# Nanobody design against a DUF2158 domain-containing protein

Target, a DUF2158 domain-containing protein: MSDPKLLDSKNQVVALGDIVRVVTLSKKFIKSFPEEERILIESMIGNFFKVMAIDEEGQPCVMREWHDEHGLLQTHVIALDPEEMEKI

Starting nanobody, numbered sequentially along its chain: QVQLQESGGGLVQPGGSLRLSCAASGSTISGYVVGWYRQAPGKQREPVAISYTDGSTNYAEPVKGRFTISRDNAQNKVYLQMNSLKPEDTAVYYCWLLDKPERTGSWGQGTQVTVSS

The two are predicted to dock like this:
């Protein structure tokens, strides 16, 4: 049996490099980020992201990139549960 | 904190091979998921290969069977062996380290690979 965390909300297999739409993120998860970053995390909902990694728990991960106050590229790495994504 | 430096890129003919190396400093790689990524001109950065702490690997479909990621925890290095290179493999290649507790990752500076006759 394949790892359930490698499936999307429609039971499609999700692999490295696939494009997924972020369908939902819980309010608890969003609040776990520093307050100034929450708008960036919320903005992911409804948008398309490439699966940039699979973590050691088998979760597909997407990245939200932004530039900090020093102009340096920063990333949020977000591991997605099956119900949170839909493969395109 | 963690600094990653890639090397081994260059110009190679289609069908050729290259071996990329990534040296890490500031932290060991032994406890982290590490990977190789690439970005062609005008395109978004994309994953190529990932190495896990248990020795398992994951590859993007376009490179399966042609590329091999490996790590040397003792020397704190990650490698990408690229065989049967194609023009579409032309890109800047980056190594990357996932810091899952901090929900962030660290990128190297990149090394150019050009596959052209």
């Amino acid at each position: 049996m394949s790892d359930p965390k490698l499936l999307d909300s429609k039971n499609q297999v999700v692999a490295l490099g696939d494009i997924v739409r972020v369908v939902t993120l819980s309010k608890k998860f969003i609040k776990s980020f520093p307050e100034e970053e929450r708008i960036l995390i919320e903005s992911m909902i409804g948008n398309f992201f490439k699966v940039m990694a699979i973590d050691e728990e088998g979760q597909p991960c997407v990245m939200r990139e932004w530039h900090d106050e020093h102009g340096l590229l920063q990333t949020h790495v977000i591991a997605l549960d099956p119900e949170e994504m839909e493969k395109i | 904190q963690v600094q990653l430096q890639e090397s081994g890129g260059g110009l190679v003919q289609p069908g050729g091979s290259l071996r990329l190396s990534c040296a890490a400093s500031g932290s060991t790689i032994s406890g982290y998921v590490v990977g190789w990524y690439r970005q062609a001109p005008g395109k978004q950065r994309e994953p190529v290969a990932i190495s896990y702490t248990d020795g398992s690997t994951n590859y993007a479909e376009p490179v399966k069977g042609r590329f091999t990621i490996s790590r040397d925890n003792a020397q704190n290095k990650v490698y990408l062996q690229m065989n049967s290179l194609k023009p579409e493999d032309t890109a800047v290649y980056y190594c990357w380290l996932l810091d899952k507790p901090e929900r962030t990752g660290s990128w190297g500076q990149g090394t150019q690979v050009t596959v052209s006759s």

All structures and binding effects described here are computed, not measured.

## 1. N58Y, W96L, K100Y and T104V

In the nanobody, CDR2's N58 contacts target L16. In CDR3, W96 rests on target A53, M63 and V77, K100 forms salt bridges with target D55 and E57, and T104 hydrogen-bonds to target T75's backbone.

The mutant is expected to be a far weaker binder, with no reliable pose. Losing ring, charge and hydroxyl together may cost too much. The starting design remains the reference.

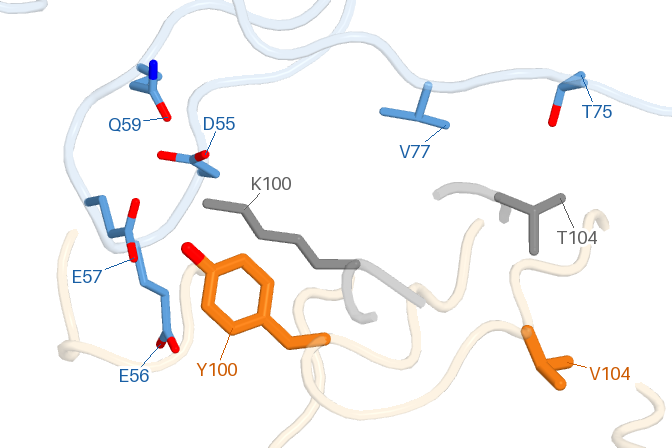
K100Y and T104V overlaid on the earlier pose near target D55, E57 and T75, with old side chains gray, new ones orange and target residues blue. Throughout, dashed lines are the polar contacts of just the one model drawn; the text follows the consensus of the predictions, so the two can differ.

## 2. G105I

CDR3's G105 only grazes target strand residues T75 and V77. The substitution is predicted to boost binding, and the mutant becomes the reference.

Isoleucine packs against target V77, probably covering hydrophobic surface that glycine leaves open. The framework contacts also shift: R45 gains a backbone hydrogen bond to target K50 and a salt bridge with target E65, while Y37 loses its hydrogen bond to target M52.

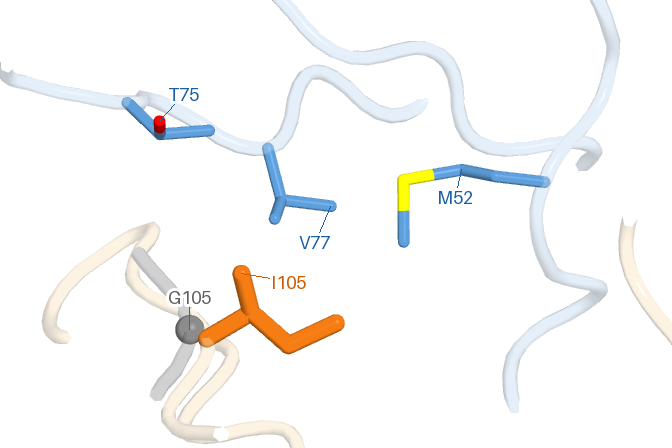
G105I with target M52, T75 and V77.

## 3. Y52S

CDR2's Y52 lies along target I54, D55 and E56, hydrogen-bonding to the I54 backbone. This mutant is expected to be a weaker binder, so tyrosine stays.

Serine hardly reaches target I54, and neighboring T53 loses its backbone hydrogen bond to target E56. A hydroxyl seemingly needs the ring's reach and packing surface here.

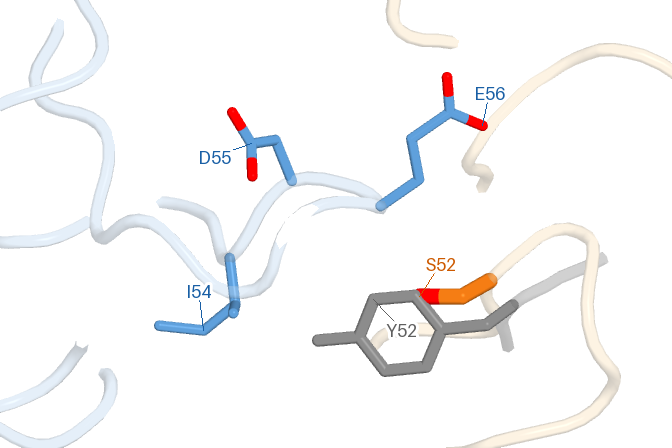
Y52S with target I54, D55 and E56.

## 4. K100V and I105F

K100 forms a salt bridge with target D55 and a hydrogen bond with target Q59, while I105 contacts target V77. Predicted binding is essentially unchanged, and the reference stands.

Valine gives up both polar interactions, whereas phenylalanine reaches target M63 as well as V77. A loss may be offsetting a gain, though the pair cannot be separated.

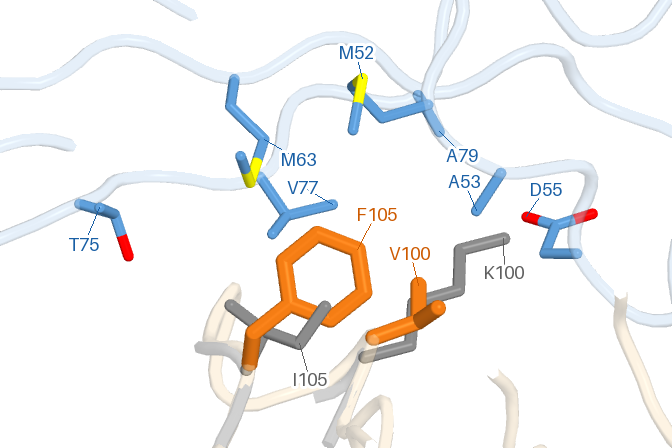
K100V and I105F with target residues including D55, M63 and V77.

## 5. V33P, I50T, T53E and R103I

V33 in CDR1 and T53 in CDR2 both meet target E56, and I50 in CDR2 covers target L16 and A53. CDR3's R103 hydrogen-bonds to target S32, rests on target F33 and pairs backbones with target V77.

Together the substitutions are predicted to diminish binding sharply, leave no dependable pose and are dropped. Placing glutamate beside target E56 is one plausible cause among several.

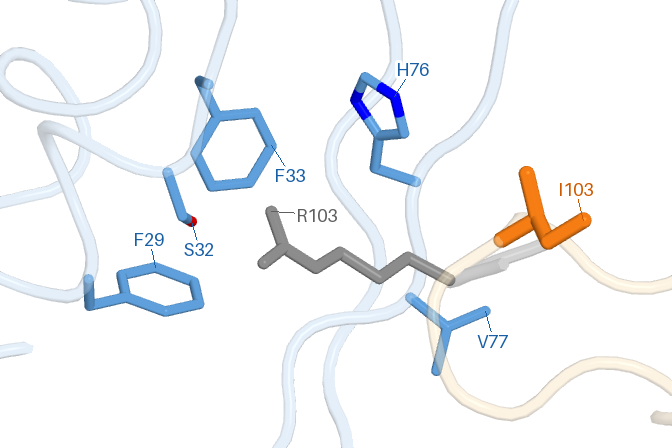
R103I overlaid on the earlier pose near target S32, F33 and V77.

## 6. R103V

Here R103 changes alone, at its contacts with target S32, F33 and V77. The result is expected to be a much weaker binder, without a trustworthy pose, and arginine is retained.

Valine still has backbone groups to pair with target V77, so the likely problem is a short, branched side chain that cannot reach target F33.

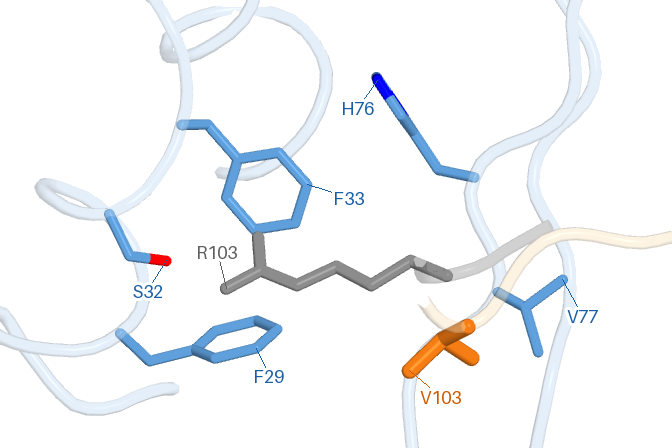
R103V with target F29, S32, F33, H76 and V77.

## 7. Y52G and N58D

Y52 spans target I54 through E56, while N58 only brushes target L16 and I54. The pair is predicted to diminish binding greatly and is discarded.

No credible pose emerges. Glycine removes the ring whose loss already hurt in the serine mutant, but the added negative charge may also contribute.

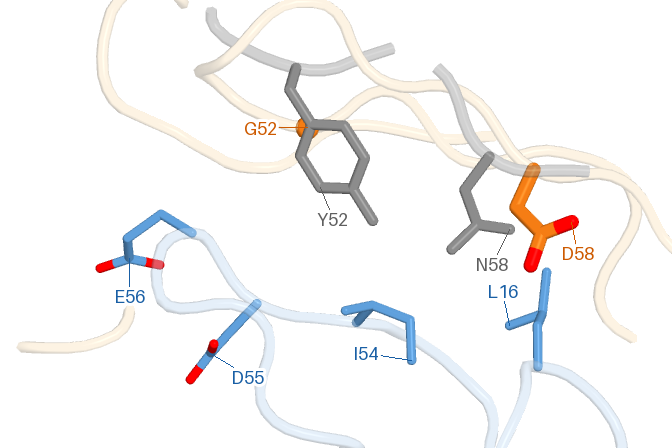
Y52G and N58D with target L16, I54, D55 and E56.

## 8. V33L

CDR1's V33 sits against E56 in a target loop. With leucine, the nanobody is expected to be a stronger binder and becomes the reference.

The longer side chain contacts target D55 too, and I105 picks up target T75. The benefit probably comes from closer packing, since even acidic residues offer nonpolar carbons.

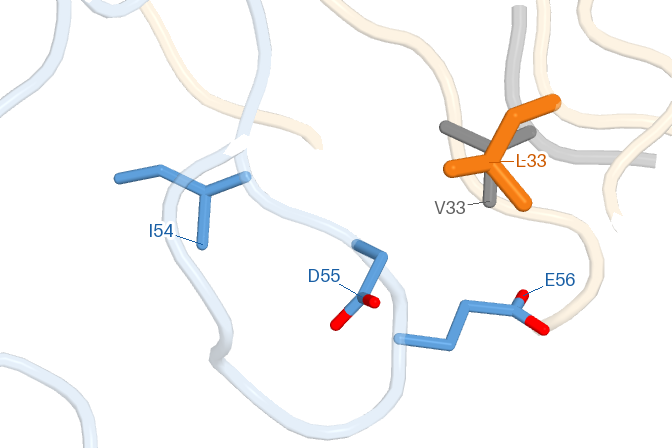
V33L with target I54, D55 and E56.

## 9. L33T, Y59M, R103H and T104K

L33 contacts target D55 and E56, and R103 engages target S32, F33 and V77. CDR2's Y59 skims target L16, as T104 does target T75 through V77. The combination is predicted to boost binding, and all four substitutions carry forward.

T33 hydrogen-bonds to target E56. H103 loses the bond to target S32 but keeps the V77 backbone pairing and packs against both F33 and helical F29 of the target. M59 and K104 remain peripheral. A polar partner for the glutamate and a ring against the phenylalanines are plausible gains, though neither is isolated.

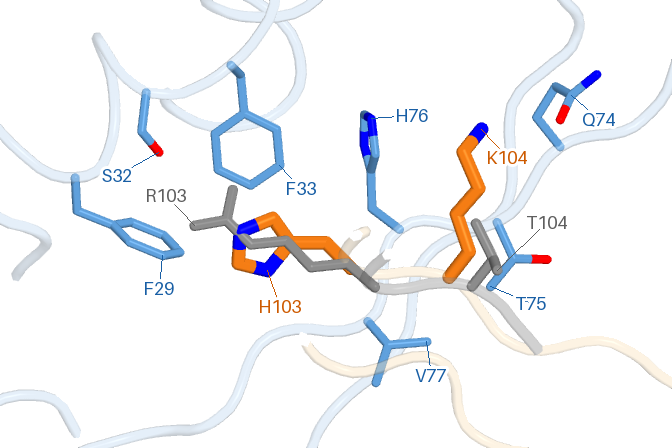
R103H and T104K with target residues including F29, F33, T75 and V77.

## 10. I50T, Y52W, T53H and L98V

I50 covers target L16, A53 and I54, Y52 hydrogen-bonds to target I54, T53 does so to target E56, and CDR3's L98 contacts target V77. This mutant is expected to be a far weaker binder and is set aside.

Its pose is unreliable. Shrinking two hydrophobic residues while enlarging two hydrogen-bonding ones may spoil the fit.

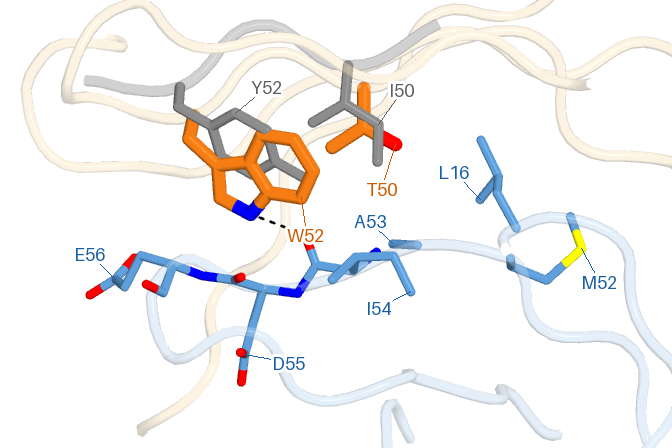
Y52W and I50T with target residues including L16, A53, I54 and E56.

## 11. N58D

N58 makes only glancing contact with target L16 and I54. Aspartate alone is predicted to diminish binding severely, with no dependable pose, so asparagine stays.

Such light contacts do not explain the result. Repulsion from the acidic stretch at target D55 through E57 is one possibility. This substitution could also account for mutant 7 without any effect from glycine.

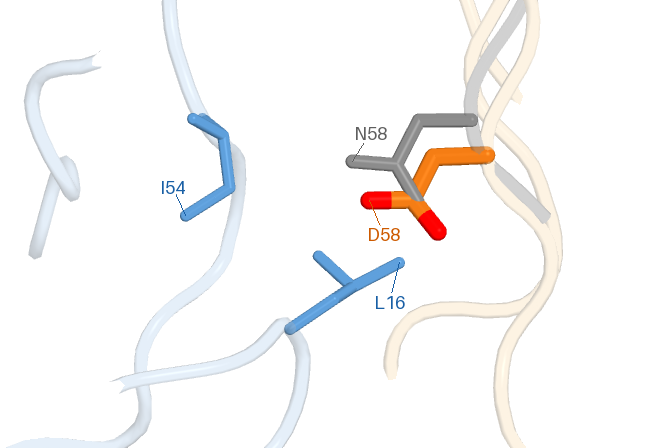
N58D with target L16 and I54.

## 12. T53E and N58Q

T53 hydrogen-bonds to target E56 through both backbone and side chain, while N58 lies at the margin near target L16. The mutant is expected to be a much weaker binder, and the reference holds.

No convincing pose is found. Glutamate swaps a hydrogen-bond donor for a charge that should repel target E56, but position 58 is sensitive too.

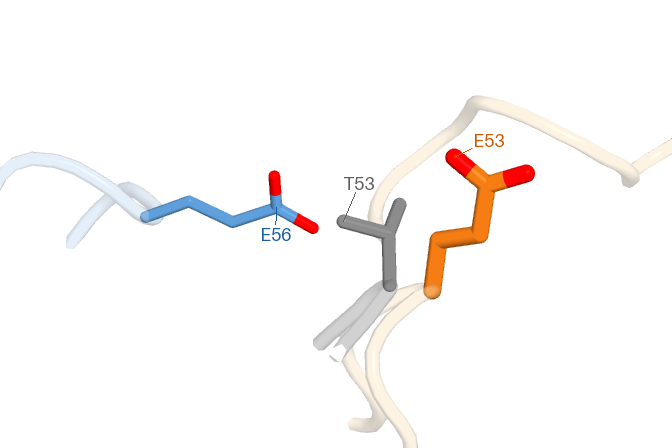
T53E with target E56.

## 13. T33D, I50V, Y52F and N58R

T33 and Y52 hydrogen-bond to target E56 and I54, respectively, I50 covers target L16, A53 and I54, and N58 borders that patch. These substitutions are predicted to diminish binding steeply, and none is kept.

Without a reliable pose, the cause is uncertain. Candidates include another acid facing target E56 and the missing tyrosine hydroxyl.

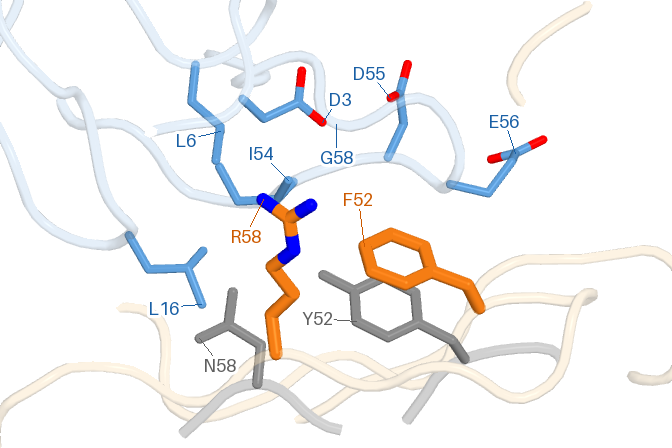
Y52F and N58R with target residues including L16, I54, D55 and E56.

## 14. L98F and I105F

In CDR3, L98 contacts target V77, and I105 now touches target M63, T75 and V77. The double mutant is expected to be a stronger binder and becomes the reference.

F98 extends to target D55 and C61 while retaining V77, and F105 rests on target M63 and V77. Y52 and K100 stop packing against target D55, though the lysine's salt bridge survives. The two rings probably cover the hydrophobic strand surface more fully, but their separate contributions are unknown.

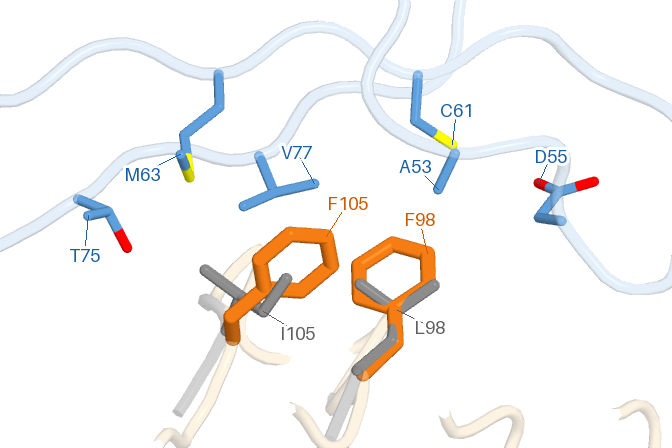
L98F and I105F with target residues including D55, C61, M63 and V77.

## 15. Y52G, F98Y, K100P and F105V

Y52 contacts target I54 and E56, F98 and F105 share target V77, and K100 bonds to target D55, E57 and Q59. A large drop in binding is predicted, so the reference is kept.

The mutant has no trustworthy pose. It loses two rings and a positive charge, and proline may also distort CDR3.

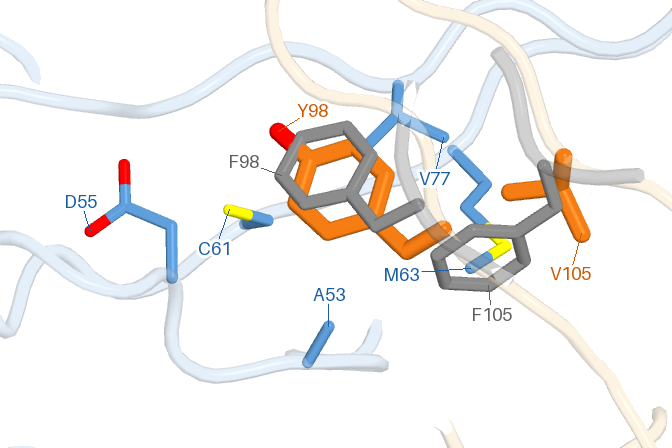
F105V and F98Y with target residues including C61, M63 and V77.

## 16. Y52F, N58D, F98L and F105Y

Y52 hydrogen-bonds to target I54, N58 grazes target L16 and I54, and F98 and F105 together cover target D55, C61, M63 and V77. This mutant is expected to be a far weaker binder and is not adopted.

Again the pose is unreliable. N58D alone has a similar effect, so little can be inferred about the other three substitutions.

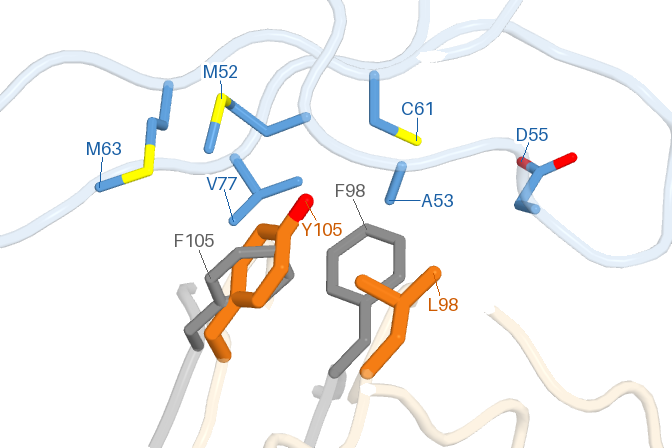
F105Y and F98L with target residues including C61, M63 and V77.

## What the predictions favor

The best design is mutant 14, carrying V33T, Y59M, L98F, R103H, T104K and G105F relative to the start. It has a confidently modelled interface and is expected to be a far stronger binder than the starting nanobody.

Its sequence: QVQLQESGGGLVQPGGSLRLSCAASGSTISGYTVGWYRQAPGKQREPVAISYTDGSTNMAEPVKGRFTISRDNAQNKVYLQMNSLKPEDTAVYYCWLFDKPEHKFSWGQGTQVTVSS

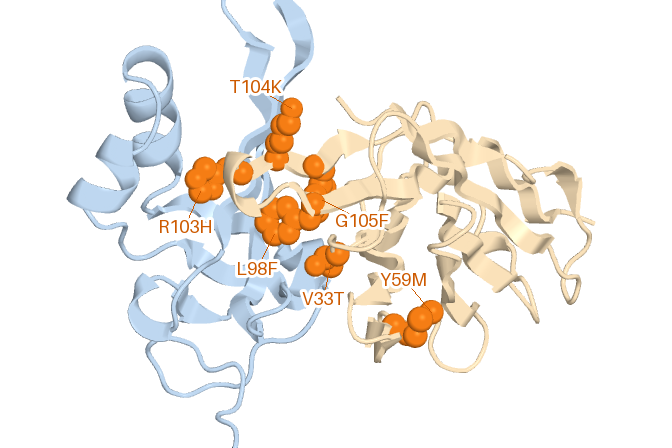
The final complex, with the target pale blue, the nanobody pale orange and side chains that differ from the start as orange spheres.

The predictions favor bulky hydrophobic residues over target C61, M63 and V77, best supplied here by phenylalanines at nanobody positions 98 and 105. At 103, they favor histidine or arginine, which reach target F33 while the backbone pairs with target V77.

Along target I54 through Q59, the favored design offers hydrogen-bond donors and positive charge: T33, Y52, T53 and K100. Position 33 also accepts leucine, and lysine at 100 can be lost without net change when I105F accompanies it. Nanobody Y37, R45, P47, I50 and W96 cover the surface around target L16, M52 and A53, though none is varied alone.

The clearest things to avoid are serine at nanobody position 52, valine at 103 and aspartate at 58, where no tested mutant improves on asparagine. Acids at 33 or 53, facing target E56, also look unfavorable, although that evidence comes only from combined substitutions.